Nanobody variants against a GRAM domain-containing protein

The target was a GRAM domain-containing protein from Mesangiospermae, possibly a single domain of it.

Target sequence: MAEGGYEKVFQNTFENAPEEKLLKYYGCYLSTSAGPVAGVLYLSTAKVAFCSDDPLSYKVPESEEVRMSYYKVVITLQQLKAVNASTSKTNSVEKYIQIISVDNHEFWFMGFVYYDSAVKNLQGVLQARQS

Starting nanobody, numbered sequentially along the chain: QVQLVESGGALVQPGGSLRLSCAASGFSVSTHSMRWYRQAPGKEREWVAGISKITGSIKYEDSVKGRFTISRDDARNTVYLQMNSLKPEDTAVYYCAKQSEVFYLGYYDYWGQGTQVTVSS

This is the structural model for those sequences.
């Protein structure tokens, strides 16, 4: 059962179906070209979704304006193609989860507190959908 | 400013080979997911191949596997697509793309202008 704090955050952060239930959540980092971004990866009955802990600054396209917004990644379970556990070849203690959507976009997550659980549950929903 | 410039497209006969190049500026190809797409007339753009940013692992669409090879040259900031055993169904405009992290929507691709590959006898 999801904790009430993270369940409320999940419901307020993403557009969710009325029947959608949060199953698991994991503290982790999203790997970006500007470095790791701390946040929470949510696994629900409908999606895998990440939201950063804090809003981050970005430059508005075609403008000098700088704004603040949360980093979000949303992949519905139907869009989920692969979940791969990986370790860095140059740093063997650095563990990653690569998530690939059916349109072949990739997302790299790292720094999980509960890495083995995240791998197991994410791969589990992919396997259940495929069977 | 991010730019991707594809080149190397040509008319070739079936069974021929081509090497496409994608010269990148404004970012490093070694720190981004880089991919090739293609679009035949009247069809939707389809993913062909990709090289991942963290491990450099490579994936191919099934119909090109064994015939196409994606690679990159970090020193030249260039991505390549070597295309062998070309078939008429490979005829398309080929696009290089980088996956970007659009922080409130997750991602979008940044695209080049494309290079035409035509395979006909």

All structures and effects on binding described here came from computational prediction, not from experiment.

The first design combined S33G, I54F and Y107L. The binder's Ser33, in CDR1, had hydrogen-bonded to target Glu106, and its Ile54, in CDR2, had rested against target Tyr96 and Trp108. Its Tyr107, in CDR3, had bonded to target Asp103 and lain against His105 and Phe107. With these replacements, the binder was predicted to hold the target far less firmly. No reliable complex emerged. Losing the serine's hydrogen bond or crowding the target's aromatic rings could have been responsible, but the effects could not be separated.

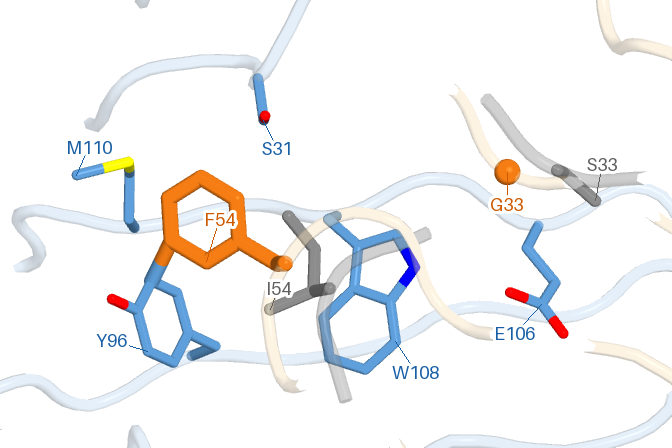
I54F and S33G near target Tyr96, Glu106 and Trp108, with old side chains in gray, new ones in orange and target residues in blue. In every panel, a dashed line is a polar contact in that particular model; the description keeps to bonds found in a majority of the models.

The next design made Q99E and F103P in CDR3. Gln99 had touched target His105 and hydrogen-bonded to the backbone of Glu106, while Phe103 had contacted target Tyr58, Ser69 and Tyr71. Relative to the starting design, the pair made the predicted interaction much weaker. The binder could not be placed with confidence. Glutamate may have brought an unwelcome charge near target Glu106, and proline may have distorted the loop.

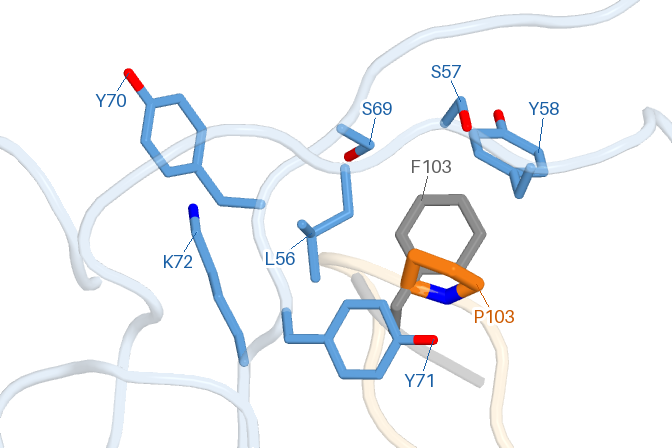
F103P laid onto the earlier design's pose, beside target Tyr58, Ser69 and Tyr71.

T55I, Y104T and Y107D were tried together. The binder's Thr55, in CDR2, had leaned on target Trp108. In CDR3, Tyr104 had grazed target Tyr71, and Tyr107 had engaged target Asp103, His105 and Phe107. With these changes, the binder was expected to bind about as tightly, and the starting design was retained. Ile55 still met target Trp108, and Thr104 brushed target Tyr58, Ser69 and Tyr70. Asp107 had no lasting contact, but the binder's Tyr108 now reached target His105, perhaps compensating. Tyrosine at binder position 107 therefore seemed dispensable.

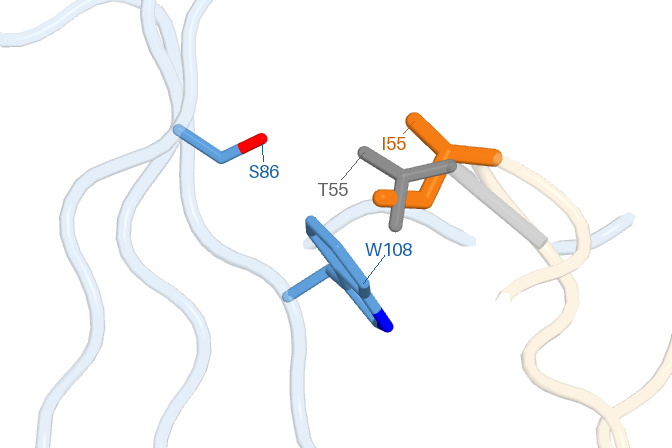
T55I beside target Ser86 and Trp108.

Another design paired K53Y with S100N. Lys53, in CDR2, had hydrogen-bonded to the backbone of target Ser31, lain against Trp108 and used its own backbone to bond to Glu106. Ser100, in CDR3, had no steady partner. Per the model, the pair probably lowered affinity sharply. There was no trustworthy pose to inspect, though a rigid ring may have been a poor substitute for the slender, flexible lysine.

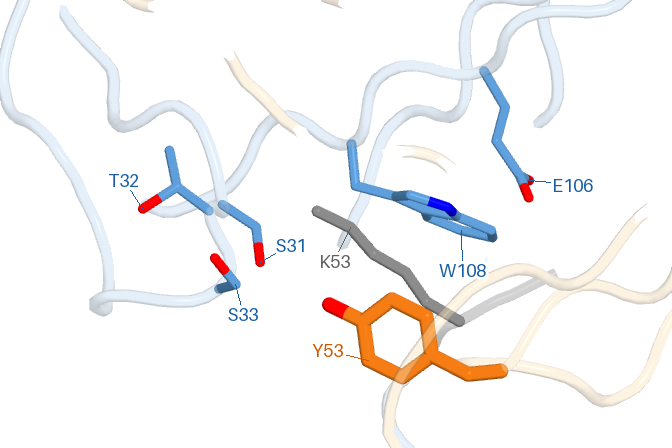
K53Y with target Ser31, Glu106 and Trp108.

S52N and F103Y came next. The binder's Ser52, in CDR2, had only skimmed target Gln98, Glu106 and Trp108, while its Phe103 had sat against target Tyr58, Ser69 and Tyr71. For this design, the computed association was strongly disfavored relative to the start. Its binding arrangement was uncertain. Both replacements added bulk and polar atoms, which either site may have been unable to accommodate.

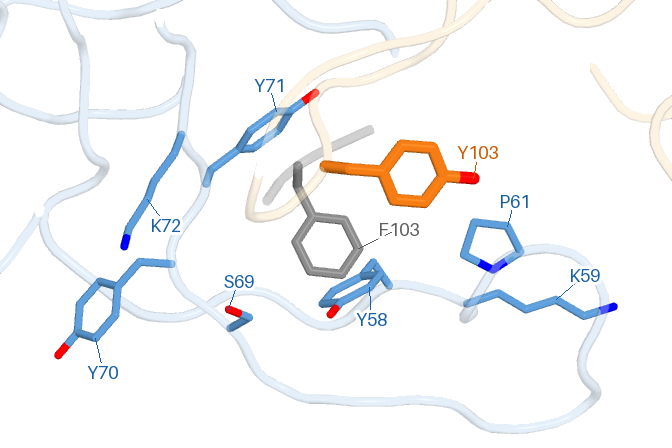
F103Y among target Tyr58, Ser69, Tyr70 and Tyr71.

The following design carried E101H and Y104N in CDR3, where Glu101 had rested on target Thr32 and Tyr104 had lightly touched target Tyr71. Together they hurt predicted binding badly. No dependable structure was available to explain why. Since binder position 104 had already accepted threonine, exchanging the acid at 101 for a ring was the likelier cause.

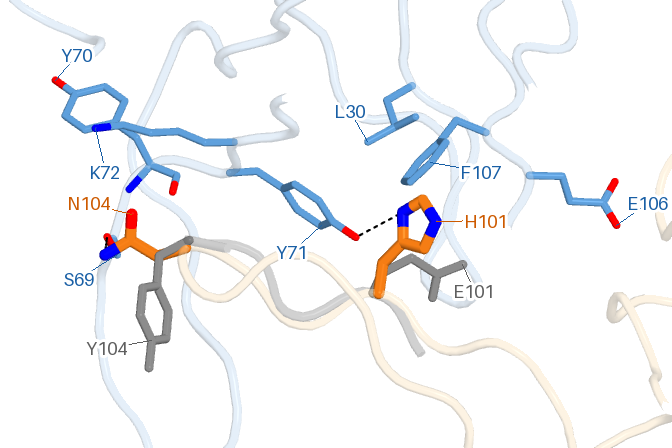
E101H and Y104N with target Tyr70, Tyr71, Glu106 and Phe107.

K53T, K59S and D109S were then combined. In CDR2, Lys53 had engaged target Ser31, Glu106 and Trp108, whereas Lys59 had scarcely reached target Asn84. Asp109, in CDR3, had hydrogen-bonded to target His105. With these replacements, the modelled binder held the target far less firmly. It found no convincing position, plausibly because two hydrogen-bonding side chains had been shortened at once.

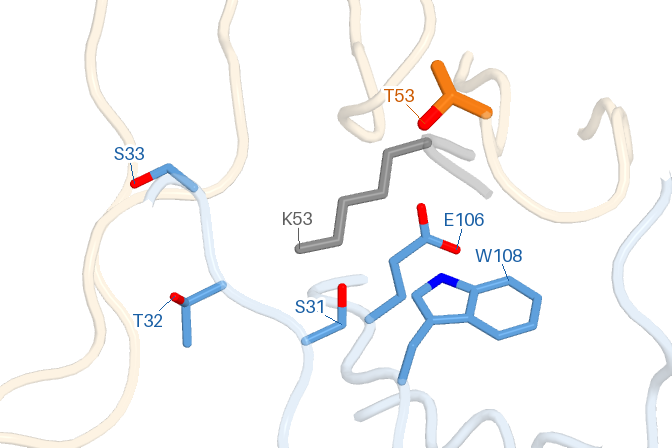
K53T near target Ser31, Glu106 and Trp108.

K59W was tried alone, replacing the CDR2 lysine that had just brushed target Asn84. Relative to the starting design, it made the predicted interaction stronger, and this became the best design so far. Trp59 lay against target Ile100, Asn104 and Glu106 and hydrogen-bonded to Asn104. The binder's Ser52 also settled against target Trp108, and its Glu101 against target Tyr71. The gain belonged to this one replacement, probably because the indole offered both a broad surface and a hydrogen-bond donor at a nearly unused position.

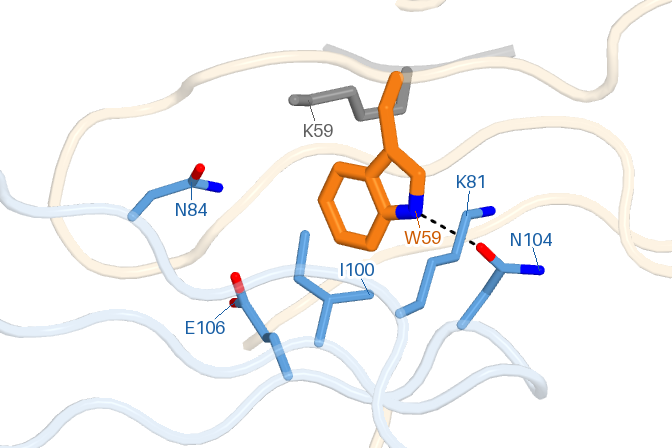
K59W with target Asn84, Ile100, Asn104 and Glu106.

With Trp59 carried forward, G106F and Y107F were made in CDR3. Gly106 had no stable contact, and Tyr107 at this stage lay against target His105 and Phe107. The binder was expected to bind about as tightly as the best design so far, and the pair was not kept. Its Phe106 reached target Val73, and the new ring at 107 preserved the tyrosine's contacts. Apparently neither the added contact nor the lost hydroxyl mattered much, unless they offset each other.

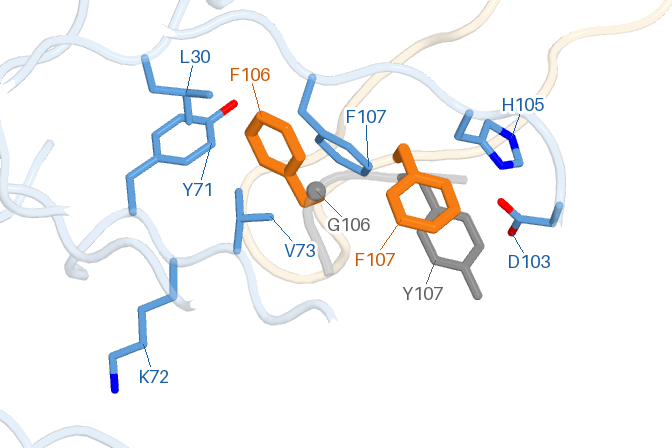
Y107F and G106F near target Val73, His105 and Phe107.

The next design contained I54E, L105G and D109G. The binder's Ile54 had touched target Tyr96 and Trp108, its Asp109 had bonded to target His105, and its Leu105, in CDR3, had no regular partner. Per the model, these replacements probably reduced affinity greatly. The complex could not be modelled reliably. A charge against aromatic rings, a lost hydrogen bond and a loop loosened by glycines were all possible causes.

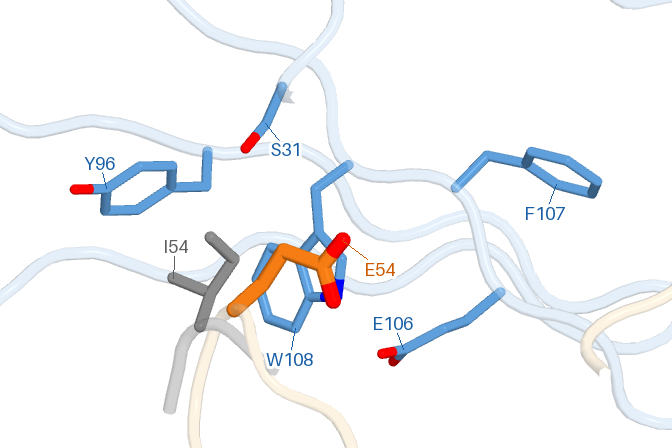
I54E laid onto the earlier design's pose, near target Tyr96 and Trp108.

H32N and G106L followed. His32, in CDR1, had touched target Ser33, while the binder's Gly106 had no persistent contact. For this design, the computed association was on par with the best design so far, which stayed in place. Neither new side chain engaged the target steadily, and the binder's Glu101 lost its contact with target Tyr71. The histidine's contact thus appeared to contribute little.

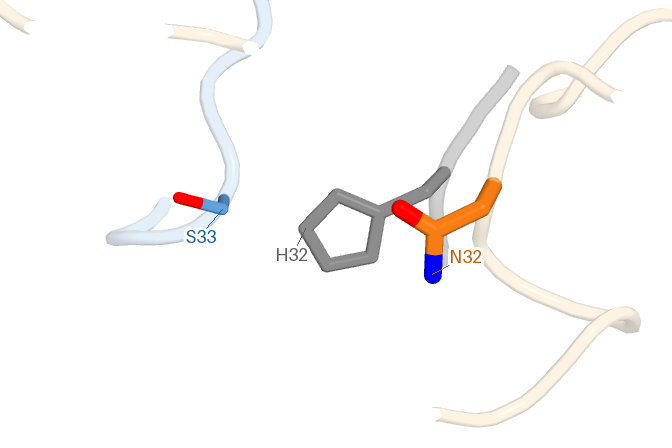
H32N beside target Ser33.

Next came V102W, at a CDR3 position with no steady hold on the target. It left predicted binding essentially unchanged and was not carried forward. Trp102 only grazed target Tyr71, and the binder's Glu101 again lost contact with that ring. Even a large side chain seemed to find little to grip here.

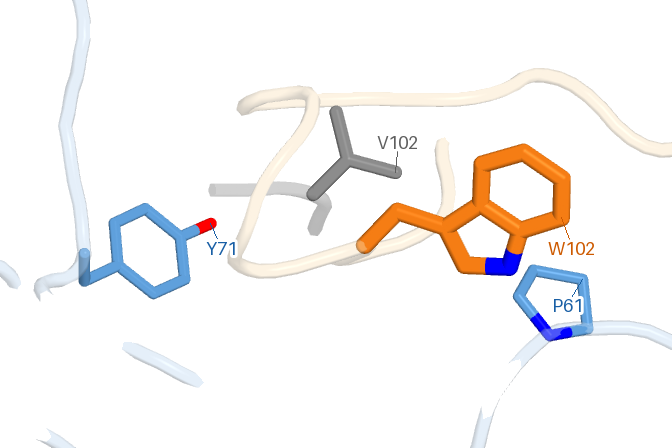
V102W with target Pro61 and Tyr71.

I54M and F103V were then made on the Trp59 design. The binder's Ile54 had contacted target Tyr96 and Trp108, and its Phe103 target Tyr58 and Tyr71. With the pair, the binder was predicted to hold the target more firmly, and it became the best design so far. Met54 kept the old partners and added target Met110, while Val103 met target Leu56, Tyr58, Ser69 and Tyr71. The binder's Lys53 gained a hydrogen bond to target Ser31, and its Thr55 reached target Tyr96. Flexible methionine and compact valine may each have fitted their patches more closely, although neither was tested alone.

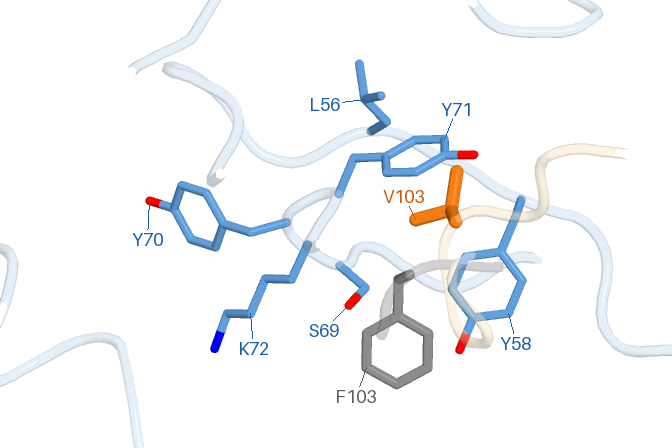
F103V among target Leu56, Tyr58, Ser69 and Tyr71.

On that background, CDR3 received E101D, V103I and Y107V. Glu101 had by now been touching target Thr32 and Tyr71 and hydrogen-bonding to target Ser33. Val103 had occupied the patch around target Tyr58, and Tyr107 had bonded to target Asp103 while lying against His105 and Phe107. Relative to the best design so far, the replacements made the predicted interaction stronger, and all were kept. Asp101 hydrogen-bonded to the backbone and side chain of target Ser33 and also to Tyr71. Ile103 added target Tyr70 to the valine's contacts. Val107 kept target His105 and Phe107 without the Asp103 bond, and the binder's Trp59 no longer packed against target Asn104, though their hydrogen bond remained. The shorter acid may have been better placed for bonding, and isoleucine may have filled more space, but the credit could not be divided.

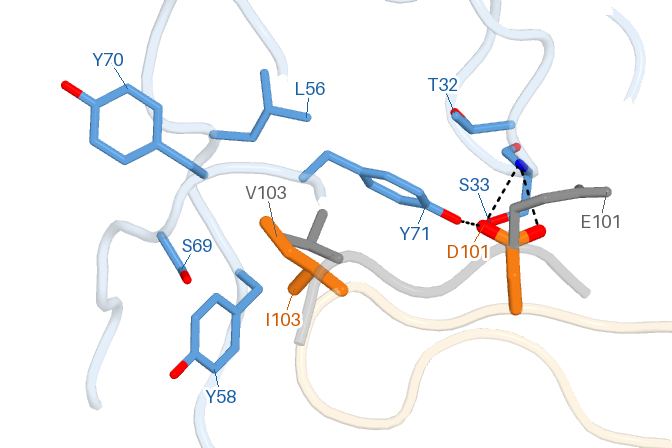
V103I and E101D with target Ser33, Tyr58, Tyr70 and Tyr71.

S33F and D101K were applied to this design. The binder's Ser33 had hydrogen-bonded to target Glu106, and its Asp101 to target Ser33 and Tyr71. With these replacements, the binder was expected to bind far less tightly, and neither was kept. No credible pose was obtained. Phenylalanine could not supply the serine's hydrogen bond, and lysine was longer than aspartate and opposite in charge, so either might have disrupted the polar contacts.

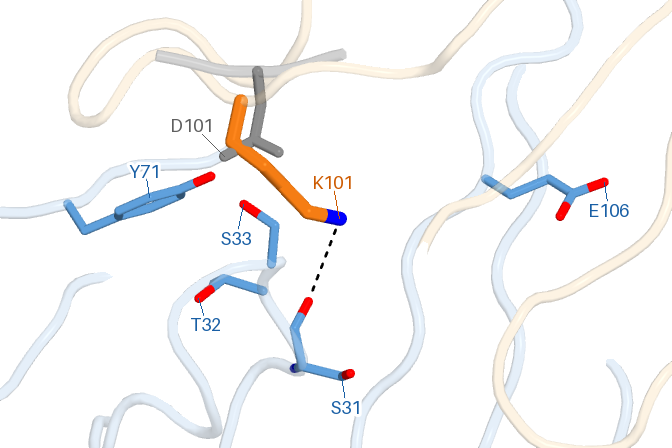
D101K near target Thr32, Ser33 and Tyr71.

The best design overall carried I54M, K59W, E101D, F103I and Y107V. Its predicted binding was far better than that of the start, and its interface was modelled with confidence.

Final sequence: QVQLVESGGALVQPGGSLRLSCAASGFSVSTHSMRWYRQAPGKEREWVAGISKMTGSIWYEDSVKGRFTISRDDARNTVYLQMNSLKPEDTAVYYCAKQSDVIYLGVYDYWGQGTQVTVSS

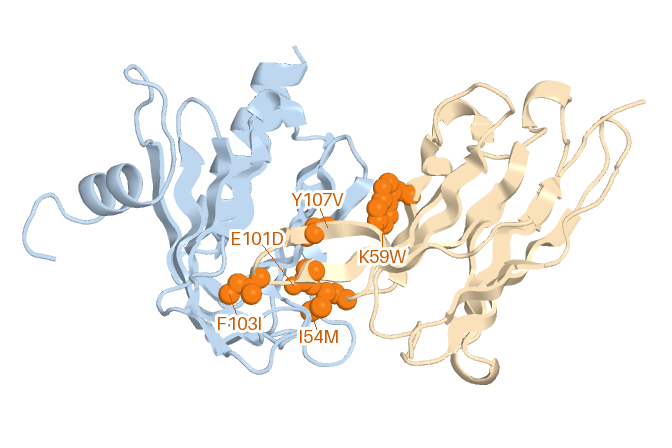
The whole final complex, with the target in pale blue, the binder in pale orange and side chains that differ from the start as orange spheres.

Taken together, the predictions favored well-fitted, largely nonpolar side chains at binder positions 54, 59 and 103. Tryptophan at 59, the only gain isolated by a single replacement, covered target Ile100 and Glu106 and bonded to Asn104. Methionine at 54 suited target Tyr96, Trp108 and Met110. A branched aliphatic residue at 103 suited the surface formed by target Leu56, Tyr58 and Ser69 through Tyr71.

The favored designs also kept a set of hydrogen bonds: binder Ser33 and Gln99 to target Glu106, binder Lys53 to target Ser31, binder Asp109 to target His105, and an acid at binder 101, aspartate in the best design, to target Ser33. The binder's Arg35 and framework Trp47 met target Asn104 but were never varied. Binder positions 32, 55, 102, 104, 106 and 107 each tolerated some change.

The predictions argued against glycine or phenylalanine at binder position 33, phenylalanine or glutamate at 54, histidine or lysine at 101, proline or tyrosine at 103, and giving up Lys53, Gln99 or Asp109. Each of these cautions came from designs with several replacements, so none was established on its own.